# Side-chain edits to an antibody Fv modelled against hemerythrin subunit A

The starting design was an antibody Fv lying across a helical face of hemerythrin subunit A, an oxygen-carrying protein from Sipunculus nudus. Every structure and outcome described here was computed, and none was measured.

Target: MPFPVPDPFVWDTSFQVFYFELDEKHRGIFQALFALGNDNNPSNLKLLYRVTANHFAEEEGFMQTANYGGYRSHKVLHEDFLAKLRSFKAPVPDKDVYFAKDWLVQHIKTIDFKYKNLL

Starting Fv: VH: EVQLVESGGGLVQPGGSLRLSCAASGFTFSDYFMNWVRQAPGKGLEWVGQIENSAGGSTTHYAESVKGRFTISRDDSKNSLYLQMNSLKTEDTAVYYCARSRSYGSGFDYWGQGTTVTVSS VL: DIVMTQTPLSLSVTPGQPASISCKSSQSGSATFLSSYLNWVLQKPGQSPQRLIYEASNRASGVPDRFSGSGSGTDFTLKISRVEAEDVGVYYCMQSLLGPTFGQGTKLEIK

Residues are numbered sequentially along each chain, without an antibody numbering scheme.

In CDR-L1, light-chain Phe33 rested on target Gly28, Gln31 and Val51, Ser36 on target Lys25, and Tyr37 on target Lys25, Val51 and Asn54. Light-chain Glu55 in CDR-L2 formed a salt bridge with the same lysine, although it also lay near the like-charged target Glu58. Light-chain Leu97 in CDR-L3 made a backbone hydrogen bond with target Arg50.

In CDR-H3, heavy-chain Tyr104 lay against target Tyr49 and Arg50 and made a backbone hydrogen bond with target Asn54. Heavy-chain Arg102 hydrogen-bonded to target Gln64.

## Heavy-chain Ser103→Thr + light-chain Phe33→Ile

The variant with heavy-chain Ser103→Thr + light-chain Phe33→Ile was about level with the start by the score, so the start remained the current lead. In CDR-H3, serine had only grazed target Ala53, Asn54 and Ala57, whereas threonine, with its extra methyl, settled against Asn54 and Ala57. In CDR-L1, isoleucine kept target Gly28 and Gln31 and added a backbone hydrogen bond with Gln31, but no longer reached Val51.

Elsewhere, hydrogen bonds formed from heavy-chain Tyr104 to target Arg86 and from light-chain Tyr37 to target Asn54, while heavy-chain Arg102 lost its bond to target Gln64. Gains and losses may have cancelled.

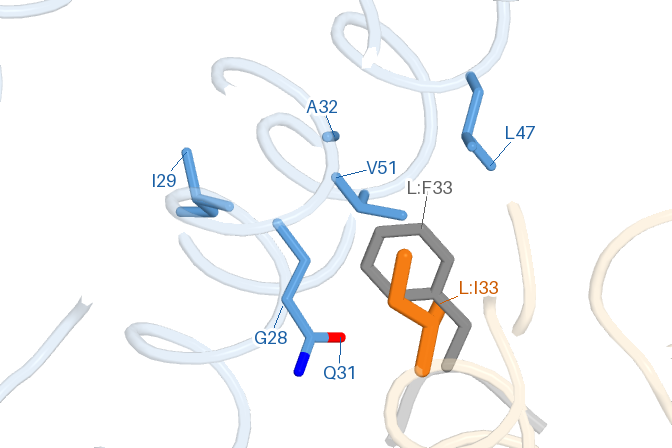
Light-chain Phe33→Ile, with the old side chain in gray, the new one in orange, and target residues including Gly28, Gln31 and Val51 in blue. In every panel, a dashed line is a polar contact in that particular model; some don't hold up in repeat predictions, and the text doesn't count them.

## Heavy-chain Ser103→Arg

Heavy-chain Ser103→Arg was predicted to be very harmful. Serine had sat close to the target helix bearing Asn54 and Ala57, and with arginine the Fv could not be placed reliably. Since threonine had been tolerated in the paired variant, the site may have room for a small side chain but not a long, charged one.

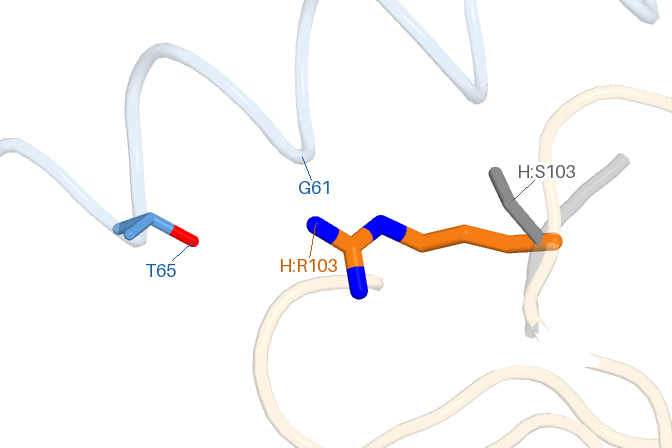
Heavy-chain Ser103→Arg with target Gly61 and Thr65, the old binder overlaid on the new pose.

## Heavy-chain Gly105→Ala

With heavy-chain Gly105→Ala, the Fv was expected to be a much weaker binder. This CDR-H3 glycine had only brushed target Asn54, yet adding a methyl left the binding geometry uncertain. The loop may need a backbone conformation or a close approach that only glycine allows.

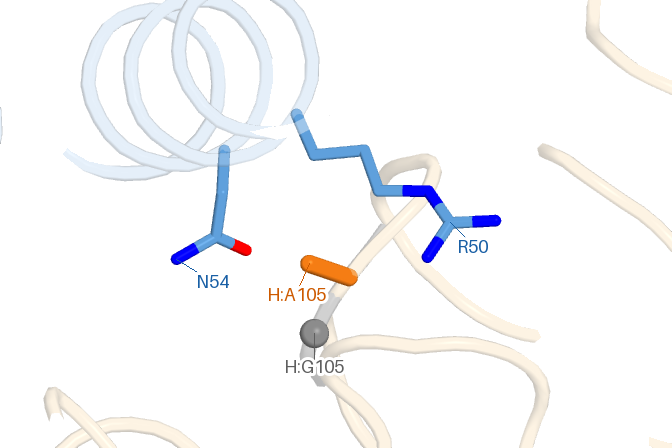
Heavy-chain Gly105→Ala with target Arg50 and Asn54.

## Light-chain Leu98→Tyr

Light-chain Leu98→Tyr was far inferior to the current lead by the score. The CDR-L3 leucine had made glancing contact with target Leu47, and the tyrosine variant gave no dependable model of the complex. The contacts therefore did not explain the drop.

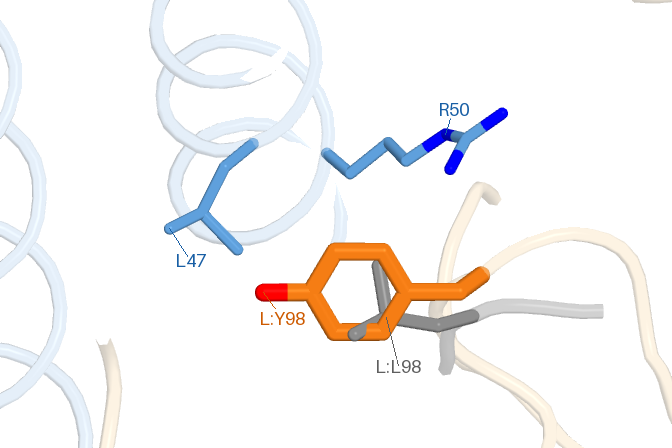
Light-chain Leu98→Tyr with target Leu47 and Arg50.

## Light-chain Ser36→Ala

Light-chain Ser36→Ala was probably inferior by the score and was not kept. Both residues leaned on target Lys25 from CDR-L1. A hydroxyl may suit the surroundings of a lysine better than a bare methyl does, but the contacts showed no difference.

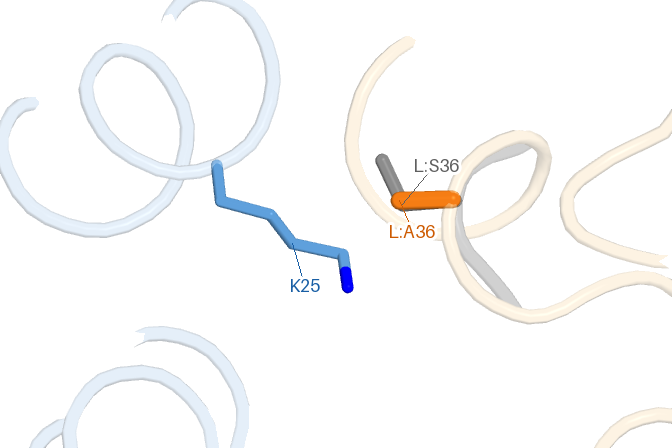
Light-chain Ser36→Ala with target Lys25.

## Light-chain Ser30→Leu

Light-chain Ser30→Leu was predicted to be helpful, and this variant became the current lead. The CDR-L1 serine had only skimmed target Gln31, whereas leucine lay against target Leu47. Covering a hydrophobic target side chain with another hydrophobic group was a plausible source of the gain.

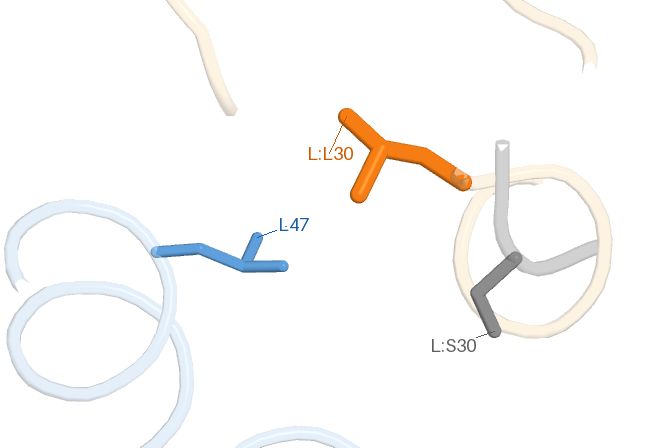
Light-chain Ser30→Leu with target Leu47, the old binder overlaid on the new pose.

## Light-chain Thr32→Tyr

Adding light-chain Thr32→Tyr gave a variant expected to be a much weaker binder than the current lead. Threonine, also in CDR-L1, had been in marginal contact with target Gln31. With tyrosine there was no trustworthy placement of the Fv, so it was unclear whether the ring, its hydroxyl or a change in the loop was responsible.

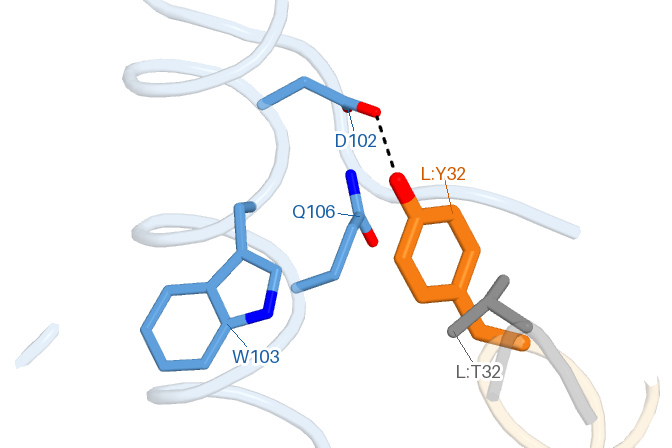
Light-chain Thr32→Tyr with target Asp102, Trp103 and Gln106, the old binder overlaid on the new pose.

## Heavy-chain Gly56→Asn

Heavy-chain Gly56→Asn was predicted to be harmful. The CDR-H2 glycine had no consistent partner, while asparagine hydrogen-bonded to target Arg86. Heavy-chain Glu52 also gained a salt bridge with that arginine, heavy-chain Arg102 settled on target Ala57, and light-chain Thr32 on target Gln31.

However, heavy-chain Arg102 lost its hydrogen bond to target Gln64, and light-chain Phe33 and Tyr37 came away from target Leu47 and Val51, respectively. The new contacts may not have repaid the lost hydrophobic packing.

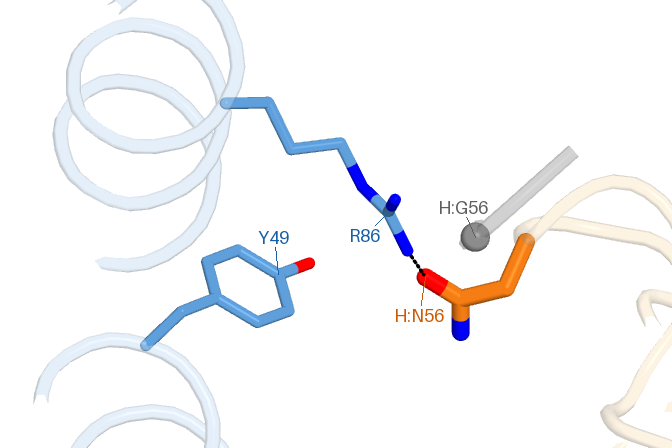
Heavy-chain Gly56→Asn with target Tyr49 and Arg86.

## Light-chain Phe33→Asn

By the score, light-chain Phe33→Asn was far inferior. In the current lead the ring covered target Gly28, Gln31, Ala32 and Leu47, and with asparagine the position of the Fv became uncertain. Glycine and alanine leave a shallow, nonpolar patch on a helix. Together with the earlier tolerance of isoleucine, this suggested a need for hydrophobic bulk here.

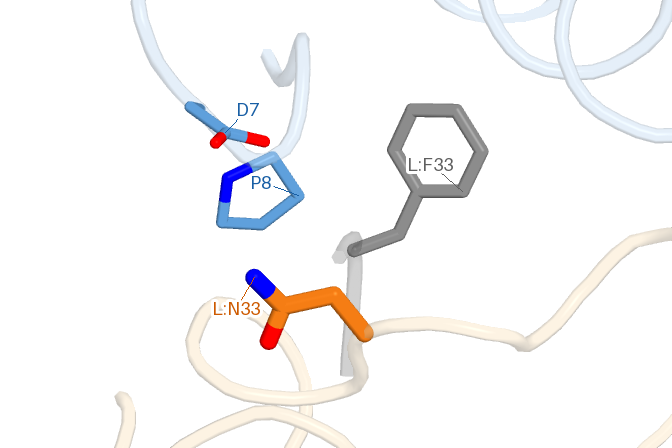
Light-chain Phe33→Asn with target Asp7 and Pro8, the old binder overlaid on the new pose.

## Heavy-chain Ser54→Lys + Arg102→Lys

Heavy-chain Ser54→Lys + Arg102→Lys was predicted to be very harmful. The CDR-H2 serine had made no lasting contact, while the CDR-H3 arginine had hydrogen-bonded to target Gln64. The variant yielded no reliable complex. Lysine may be a poor substitute for arginine's flat guanidinium group, or the added charge in CDR-H2 may have been unfavorable, but the effects could not be separated.

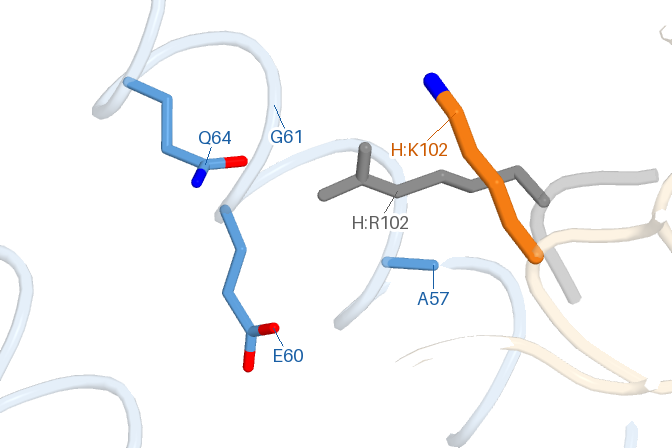
Heavy-chain Arg102→Lys with target Ala57, Glu60, Gly61 and Gln64.

## Light-chain Thr32→Phe + Gly99→Asp

The variant with light-chain Thr32→Phe + Gly99→Asp was expected to be a stronger binder, and both edits joined Leu30 in the current lead. Where threonine had grazed target Gln31, phenylalanine lay against target Arg27 and Gln31, whose methylene groups can support a ring. In CDR-L3, aspartate only brushed target Arg50, as glycine had. The charges were complementary, but no salt bridge appeared.

Heavy-chain Glu52 gained a salt bridge with target Arg86 and light-chain Leu98 a backbone hydrogen bond with target Arg50, while light-chain Leu30 left target Leu47. Neither edit could be credited alone. The contrast with tyrosine at light-chain position 32 might reflect either the missing hydroxyl or the accompanying aspartate.

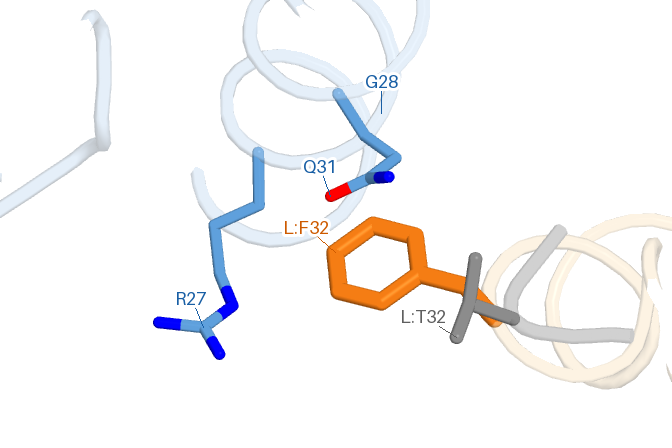
Light-chain Thr32→Phe with target Arg27, Gly28 and Gln31.

## Heavy-chain Gly56→Asn, revisited

On this background, heavy-chain Gly56→Asn was predicted to be harmless but no real help, and it was not kept. Glycine now lay just within reach of target Arg86, and asparagine again hydrogen-bonded to it. This time heavy-chain Glu52 lost its salt bridge with that arginine, and light-chain Leu98 lost its backbone bond with target Arg50. On both backgrounds, losses elsewhere seemed to offset or outweigh the new bond.

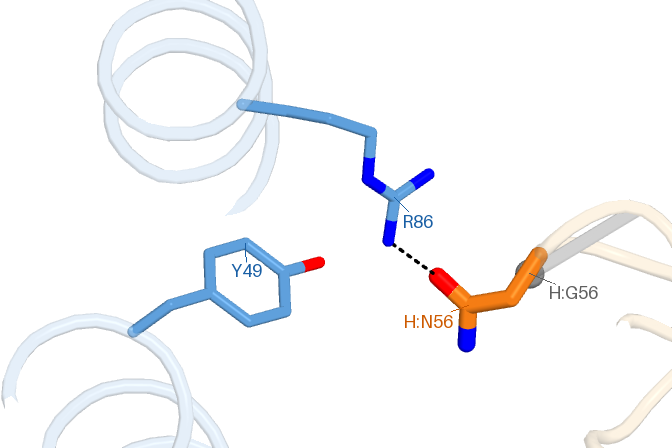
Heavy-chain Gly56→Asn with target Tyr49 and Arg86.

## Light-chain Leu98→Trp

Light-chain Leu98→Trp was superior by the score and was carried into the current lead. Leucine's backbone hydrogen bond with target Arg50 gave way to broad packing of tryptophan against target Lys46, Leu47 and Arg50. An indole could plausibly cover both the target leucine and the aliphatic stems of its basic neighbors. Aromatic character alone was an unlikely explanation, because tyrosine had fared badly here, although on the starting background.

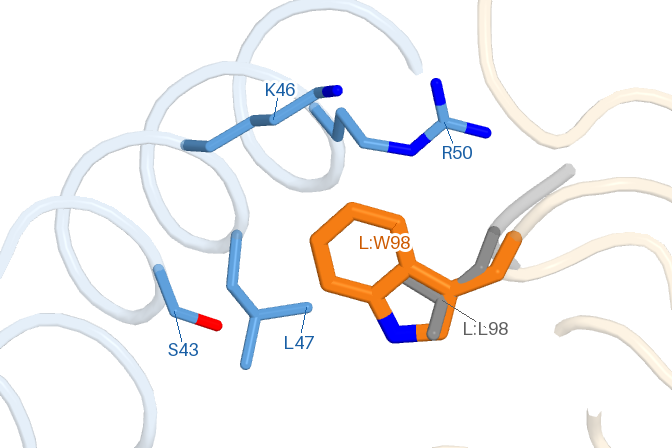
Light-chain Leu98→Trp with target Ser43, Lys46, Leu47 and Arg50.

## Heavy-chain Arg102→Ser

Heavy-chain Arg102→Ser was expected to make a much weaker binder and was not kept. By now the arginine only skimmed target Ala57 and Gln64, and serine retained the faint contact with Ala57.

The larger changes lay elsewhere. Heavy-chain Glu52 gained a hydrogen bond to target Tyr49, and heavy-chain Ala55 met target Glu79 and made a backbone hydrogen bond with target Arg86. Meanwhile, heavy-chain Tyr104 left target Ala53, and light-chain Phe32 and Phe33 left target Arg27 and Gly28, respectively. The arginine's own contacts did not explain so large a drop, but it may have helped set the loop shape or the tilt of the Fv.

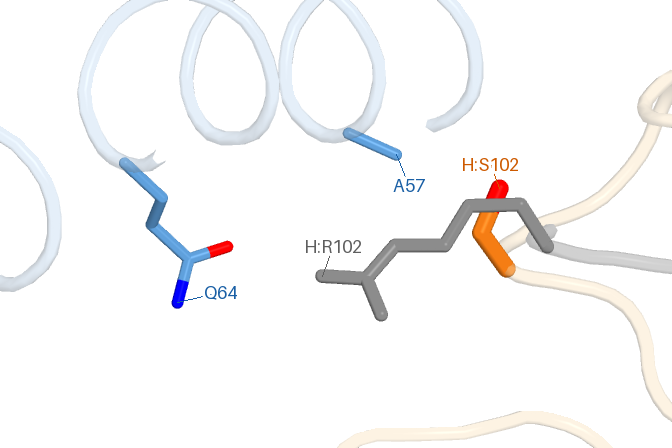
Heavy-chain Arg102→Ser with target Ala57 and Gln64.

## Light-chain Ser30→Leu + Thr32→Phe + Leu98→Trp + Gly99→Asp

The best design overall carried these four light-chain edits and an unchanged heavy chain. It was far superior to the start by the score, and its interface was predicted with confidence.

Final Fv: VH: EVQLVESGGGLVQPGGSLRLSCAASGFTFSDYFMNWVRQAPGKGLEWVGQIENSAGGSTTHYAESVKGRFTISRDDSKNSLYLQMNSLKTEDTAVYYCARSRSYGSGFDYWGQGTTVTVSS VL: DIVMTQTPLSLSVTPGQPASISCKSSQSGLAFFLSSYLNWVLQKPGQSPQRLIYEASNRASGVPDRFSGSGSGTDFTLKISRVEAEDVGVYYCMQSLWDPTFGQGTKLEIK

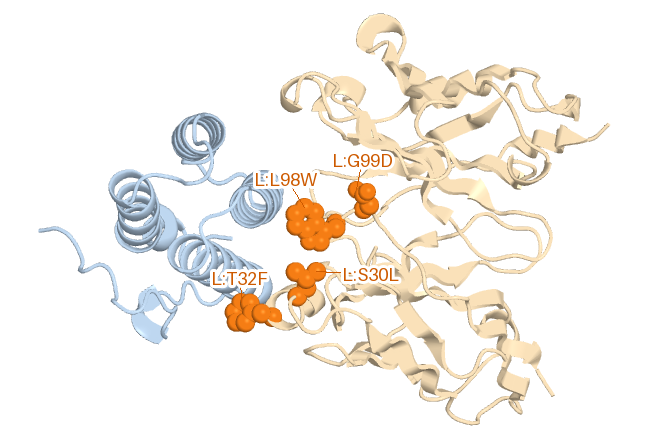
The whole final complex, with the target in pale blue, the binder in pale orange, and side chains that differ from the start as orange spheres.

## What this target wants from a binder

The predictions favored large hydrophobic side chains laid across the target's helices: light-chain Phe33 over target Gly28, Gln31, Ala32, Leu47 and Val51, and light-chain Trp98 over target Lys46, Leu47 and Arg50. Light-chain Phe32, on target Arg27 and Gln31, was favored together with light-chain Asp99. Light-chain Leu30 helped when introduced, although its packing did not persist.

Heavy-chain Tyr104 and light-chain Tyr37, Glu55 and Leu97 also carried the modelled interface, around target Asn54, Arg50 and Lys25, but alternatives were not tested. The predictions favored keeping heavy-chain Arg102 and Gly105, a small residue at heavy-chain 103, and probably light-chain Ser36.

They disfavored arginine at heavy-chain 103, a small polar residue such as asparagine at light-chain 33, and tyrosine at light-chain 32 or 98 on the backgrounds tried. Nor did they reward an added hydrogen bond to target Arg86 when established contacts were lost along the way.